Client: The surface this minibinder covers is a patch of loops on a DUF2141 domain-containing protein from Pseudomonadota.

The target sequence is MKRSLLILLIAVASDVWAGDLKLNIHGSGMSGKNLYVAVHSIAADFPTRDDKAIKSVIVAKGDVIEHVIQNVPAGEYAVAVFADMNGNGALDSNFVGIPNEPVGVSRDAKGRFGPPKFADAAFKVGDGVTALSIELK

The starting design is SNEAAQELIKEGMYGAVKILLELKEKGIAEKDVNKIMKEAEKFMKKYRKNGGYVDEEIMREFLEIMKKFLDLMKKILQ

This is the structural model for those sequences.
Amino acid sequence: MKRSLLILLIAVASDVWAGDLKLNIHGSGMSGKNLYVAVHSIAADFPTRDDKAIKSVIVAKGDVIEHVIQNVPAGEYAVAVFADMNGNGALDSNFVGIPNEPVGVSRDAKGRFGPPKFADAAFKVGDGVTALSIELK
Amino acid sequence: SNEAAQELIKEGMYGAVKILLELKEKGIAEKDVNKIMKEAEKFMKKYRKNGGYVDEEIMREFLEIMKKFLDLMKKILQ
Repeated sequence: MKRSLLILLIAVASDVWAGDLKLNIHGSGMSGKNLYVAVHSIAADFPTRDDKAIKSVIVAKGDVIEHVIQNVPAGEYAVAVFADMNGNGALDSNFVGIPNEPVGVSRDAKGRFGPPKFADAAFKVGDGVTALSIELK
Repeated sequence: SNEAAQELIKEGMYGAVKILLELKEKGIAEKDVNKIMKEAEKFMKKYRKNGGYVDEEIMREFLEIMKKFLDLMKKILQ
């Protein structure tokens, strides 16, 4: 009896909150281009290393795109998006690391003297719908 | 420390090149912008080839580029 109640309590306590992440992505001249979306949970990887991120590729159908990622585990995230304008599947950058293609991050965070920081782009996902807009510039 | 000097160079070059690209996009001072951009690119290649270590020569060259950039900004604001 006490073992069965403990197992039930552990099972209930092990439930993980998850919610949907709704992204409204805005840009110009994106129609027909692939948008690469990376949802980061690791601050040191944001915004460029996406091998552990939740990744999506979307074909843009105009200048305003809605993208929904379902059942994202509750936690803290930052999103990076780029439009692949030349079709090479990668974000092109110059010799100091400034992107040559339209990019945006969650909360439209900006870096002062470098790429935006995870902490400035971070938002929380709970068990409801989390919605945010990202502008590609 | 050398790490602090490395960060100064990376952040300073990023900030300057970002502004130069904006000027180029707007067609402002294109000859001067292109000249500084070429010097910055050559410097960054040299800096990386040196393993990112900052000696007196690297710091002097960095500061020379930053001075040219600031002089250009002053000229534009006239």

How do the two meet?

Consultant: The binder's first two helices lie against two target stretches, Asn94 to Ile98 and Gly111 to Pro115. All structures and outcomes here are computed, and none has been confirmed by experiment.

Client: What does L21A do?

Consultant: It underperforms the starting design in silico. Leu21, on the binder's first helix, rests against the target's Ile98, while alanine keeps no steady contact. A lone methyl group is probably too short to reach.

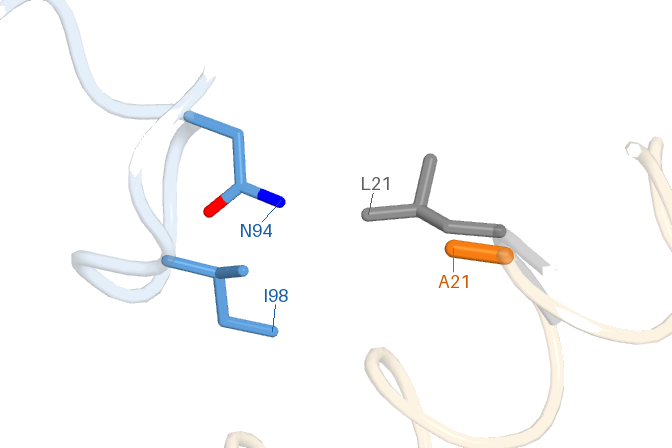
L21A near the target's Asn94 and Ile98, with the old side chain gray, the new one orange and target residues blue. In every panel, a dashed line is a polar contact in that particular model; the text goes by what most predictions agree on, which may be fewer bonds.

Client: And G52L?

Consultant: The calculation is essentially indifferent, so the starting design stays. Position 52 lies in a binder loop, where neither glycine nor leucine makes lasting contact with the target.

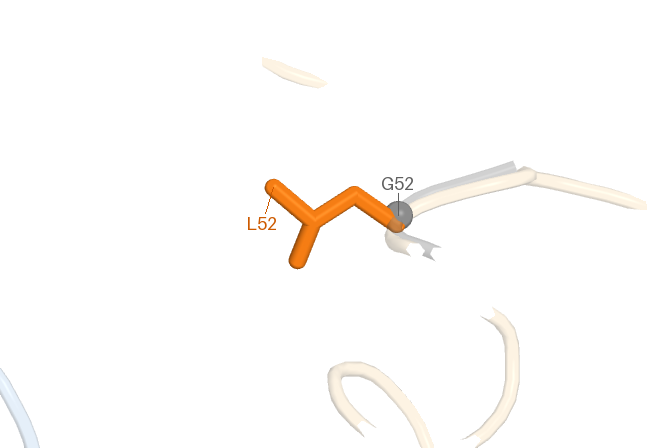
G52L, with no target residue close enough to be drawn.

Client: How does E11S fare?

Consultant: It outperforms the starting design in silico and becomes the running best. Both Glu11 and Ser11, on the first helix, lie against the target's Phe113. Removing a negative charge beside an aromatic ring may help, though the contacts alone don't explain the gain.

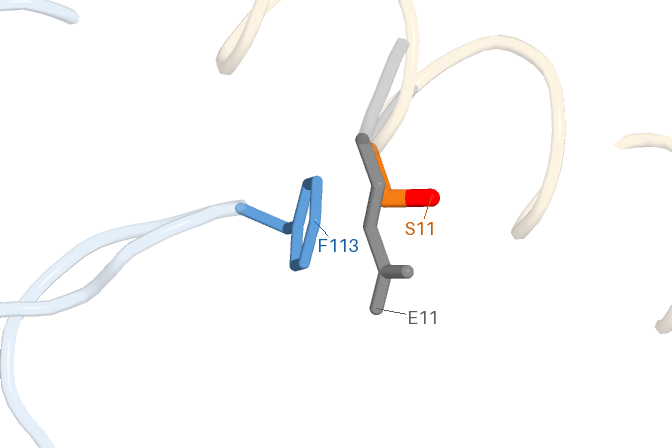
E11S beside the target's Phe113.

Client: What about K18L?

Consultant: The calculation favors it, and it joins Ser11 in the running best. The binder's Lys18 hydrogen bonds to the backbone of the target's Gly111, whereas leucine settles against Ile98. Nonpolar packing seems worth more on this part of the first helix than an exposed hydrogen bond competing with water.

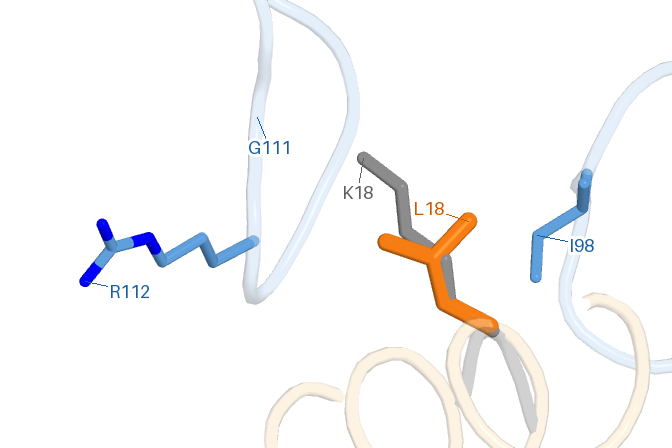
K18L with the target's Ile98, Gly111 and Arg112.

Client: What comes of G15V+L21H+R48K?

Consultant: This variant is strongly disfavored by the calculation, and no reliable binding pose emerges. In the running best, Gly15 grazes the target's Arg112 and Phe113, Leu21 meets Ile98, and Arg48, on the second helix, hydrogen bonds to the Phe95 backbone. Valine may crowd the interface, or histidine may be too polar for Ile98, but their effects can't be separated.

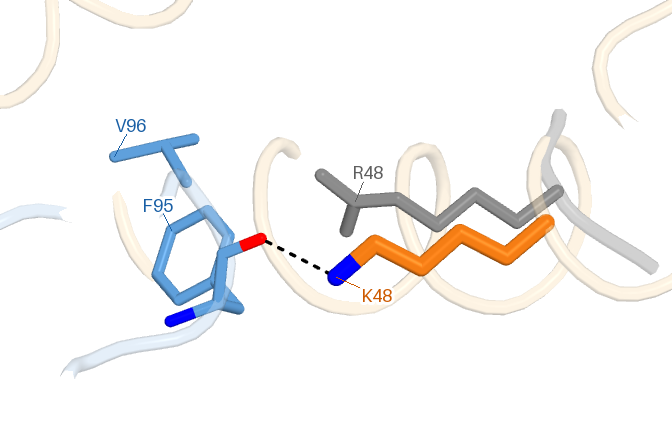
R48K near the target's Phe95 and Val96.

Client: And S11R+I19A+R48K?

Consultant: Together they outperform the running best in silico, and all three are carried forward. The binder's Arg11 stays against the target's Phe113, and Lys48 preserves the backbone hydrogen bond to Phe95. Ala19 brushes Arg112, where Ile19 has no steady contact, and the unchanged Glu22 gains a salt bridge with that arginine. No single change can take the credit, though R48K now seems an unlikely sole cause of the previous variant's trouble.

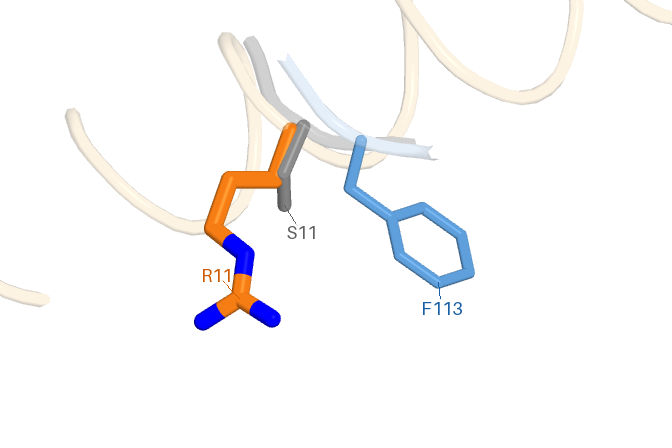
S11R beside the target's Phe113.

Client: What happens with L18V?

Consultant: In silico, it underperforms the running best. The binder's Leu18 by now touches both Ile98 and Arg112 of the target, while the shorter valine reaches only Ile98. The binder's Met13 gains packing against Val96, apparently too little to compensate.

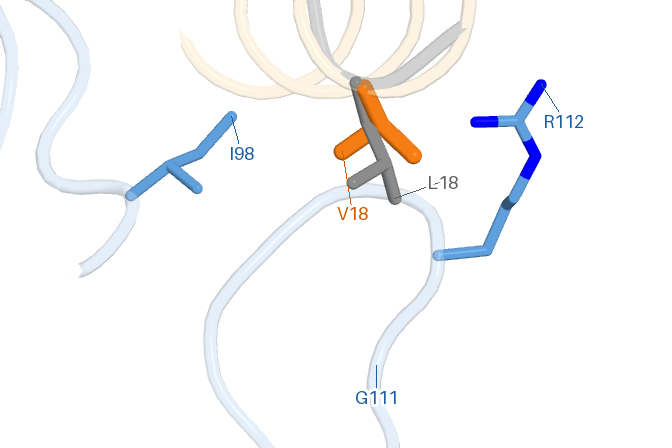
L18V with the target's Ile98, Gly111 and Arg112.

Client: How about R11I+M13D+A19N?

Consultant: The calculation disfavors it heavily and cannot place the binder with confidence. The variant replaces Arg11, which lies on the target's Phe113, along with Met13 and Ala19, which skim Val96 and Arg112. A charged aspartate near nonpolar Val96 could be costly, but so could either of the other changes.

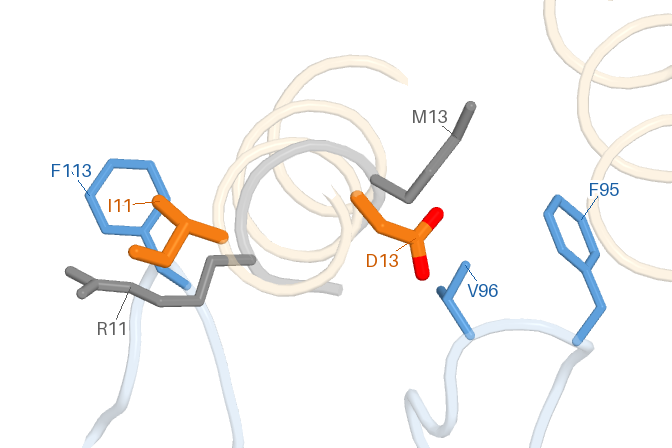
M13D and R11I overlaid on the earlier design's pose, with the target's Phe95, Val96 and Phe113.

Client: What does A40N do?

Consultant: It underperforms by a wide margin in silico. Ala40, on the binder's second helix, sits against the target's Phe95, and asparagine still touches that ring. A larger, polar amide probably fits poorly in a snug nonpolar spot, so keeping a contact need not mean keeping its value.

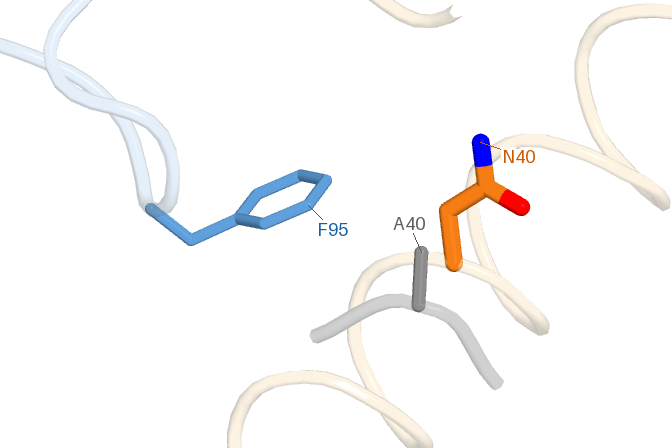
A40N against the target's Phe95.

Client: And R11L+Y14N+M37V?

Consultant: That combination is sharply disfavored by the calculation, with no dependable pose. In the running best, Arg11 meets the target's Phe113, Met37 meets Phe95, and Tyr14, on the first helix, spans Ile98 and Arg112 through Pro115. Losing the broad tyrosine ring is a plausible cause, but this variant doesn't isolate it.

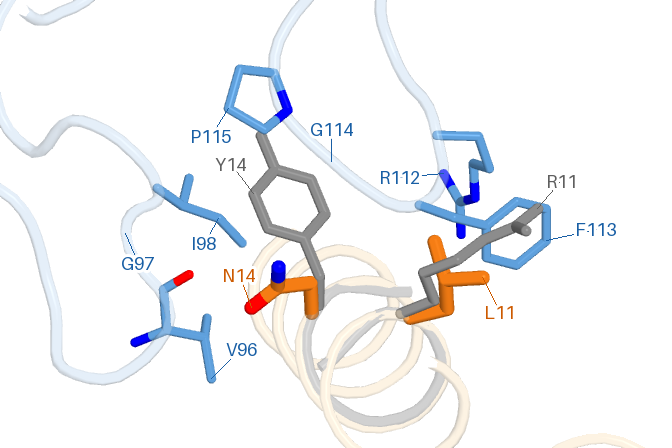
Y14N and R11L overlaid on the earlier design's pose, with the target's Val96 to Ile98 and Arg112 to Pro115.

Client: What about Y14E?

Consultant: It badly underperforms the running best in silico, and the predicted arrangement becomes uncertain. Here only the binder's Tyr14 changes, so its packing across both target loops appears central. Glutamate offers a charge where the ring offers a flat, largely nonpolar surface, and even the nearby Arg112 doesn't rescue it.

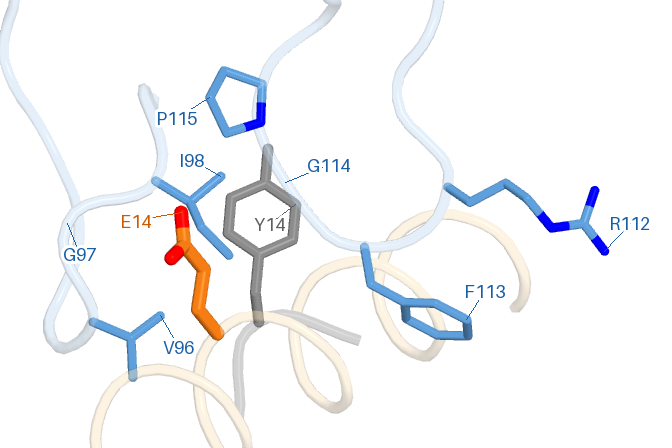
Y14E with the target's Val96 to Ile98 and Arg112 to Pro115.

Client: How does E22L compare?

Consultant: The calculation disfavors it. Glu22, on the binder's first helix, forms a salt bridge with the target's Arg112, and leucine makes no steady contact in its place. This spot seems to reward charge pairing over added hydrophobicity.

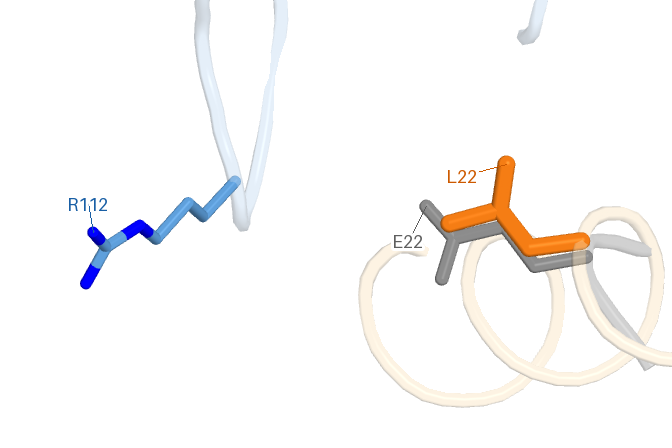
E22L near the target's Arg112.

Client: And Y14N+A19L+A40Y?

Consultant: It greatly underperforms in silico, yielding no trustworthy pose. The binder loses the Tyr14 ring while gaining bulk at Ala19, beside the target's Arg112, and at Ala40, against Phe95. The single changes at 14 and 40 suggest both are sensitive, though their shares here are unknown.

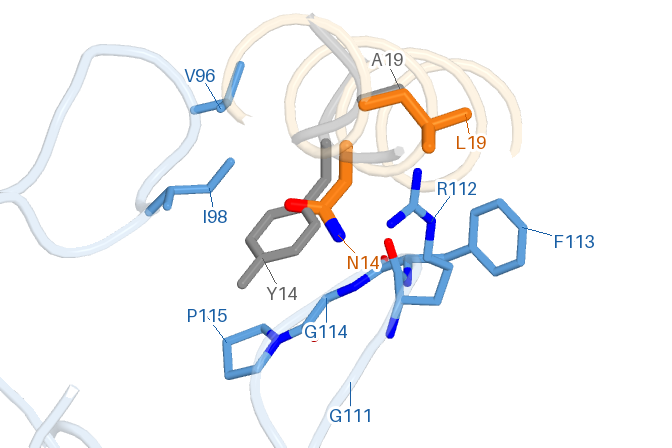
Y14N and A19L overlaid on the earlier design's pose, with the target's Val96, Ile98 and Gly111 to Pro115.

Client: What comes of A16M+L18K+E41K?

Consultant: This variant is disfavored by the calculation. Binder position 16 has no steady target contact as either residue, and Lys41 touches the target's Phe95 as Glu41 does. Lys18 regains the Gly111 backbone hydrogen bond and touches Arg112, but gives up leucine's packing on Ile98. That fits the earlier preference for leucine, although the other changes may contribute.

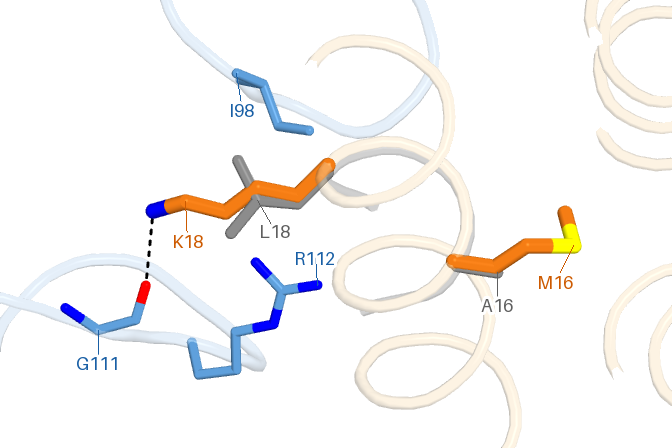
L18K and A16M with the target's Ile98, Gly111 and Arg112.

Client: What does E41F do?

Consultant: In silico it underperforms severely, leaving the binder without a well-defined position. Glu41, on the second helix, flanks the target's Phe95. A second aromatic ring might seem a natural partner, but it may be too bulky and rigid here, given that flexible lysine keeps the contact.

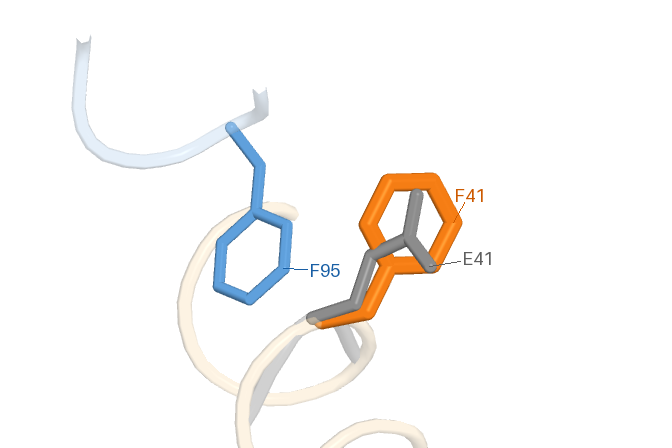
E41F overlaid on the earlier design's pose, beside the target's Phe95.

Client: How about V17S+L18M+E22A?

Consultant: The calculation weighs heavily against it and finds no convincing pose. In the running best, the binder's Val17 nestles among the target's Phe95, Val96 and Ile98, Leu18 meets Ile98 and Arg112, and Glu22 pairs with Arg112. Serine is small and polar for that hydrophobic cluster, and alanine cannot form a salt bridge, but the loss can't be assigned to one change.

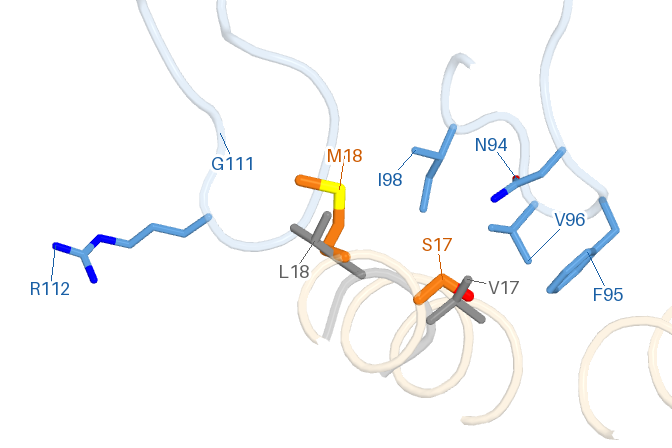
V17S and L18M with the target's Asn94 to Val96, Ile98, Gly111 and Arg112.

Client: And R11L?

Consultant: It underperforms the running best by a large margin in silico. The binder's Leu11 still lies against the target's Phe113, yet the salt bridge between Glu22 and Arg112 disappears. Position 11 may influence how the whole helix sits, though the contacts don't show how. The result also means R11L could have contributed to the earlier loss with Y14N and M37V.

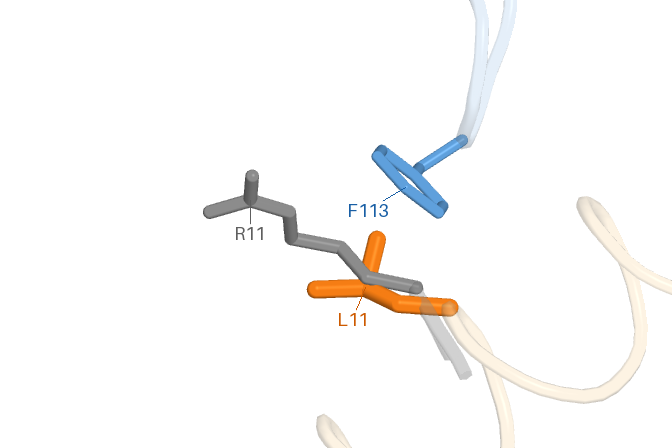
R11L beside the target's Phe113.

Client: Which design comes out best overall?

Consultant: The one carrying E11R+K18L+I19A+R48K relative to the start. It far outperforms the starting design in silico, and its interface is predicted with confidence.

Its sequence is SNEAAQELIKRGMYGAVLALLELKEKGIAEKDVNKIMKEAEKFMKKYKKNGGYVDEEIMREFLEIMKKFLDLMKKILQ

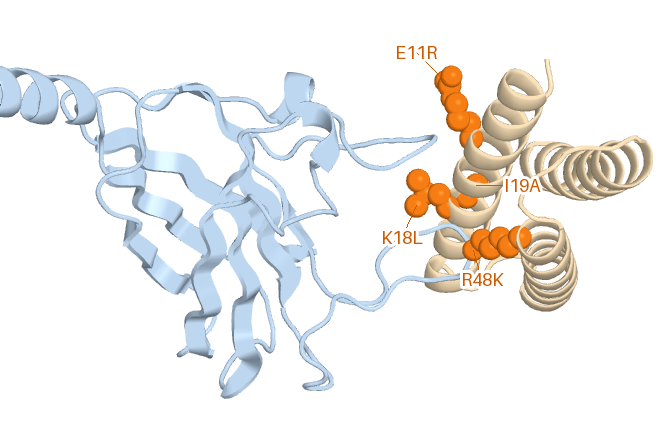
The final complex, with the target pale blue, the binder pale orange and side chains that differ from the start as orange spheres.

Client: So what does this target want from a binder?

Consultant: The predictions favor nonpolar packing around the target's Phe95 and Ile98, with polar contacts alongside. On the binder's first helix, that means a broad ring at Tyr14 spanning both loops, and leucines at 18 and 21, long enough to cover Ile98 and, from 18, Arg112. Val17 sits in the hydrophobic cluster, though it is never changed alone. Acidic Glu22 pairs with the target's Arg112. Beside Phe113, position 11 does better with serine than glutamate, and much better with arginine than leucine.

On the second helix, the modelled interface surrounds the target's Phe95 with Met37, a small Ala40, a flexible Glu41 and Met44, while a basic side chain at 48 hydrogen bonds to its backbone.

The predictions argue against shortening either leucine, putting an acid at 14 or a polar amide at 40, and placing phenylalanine at 41. They also disfavor adding hydrophobicity indiscriminately, since leucine gains nothing at 52 and costs the design at 11 and 22.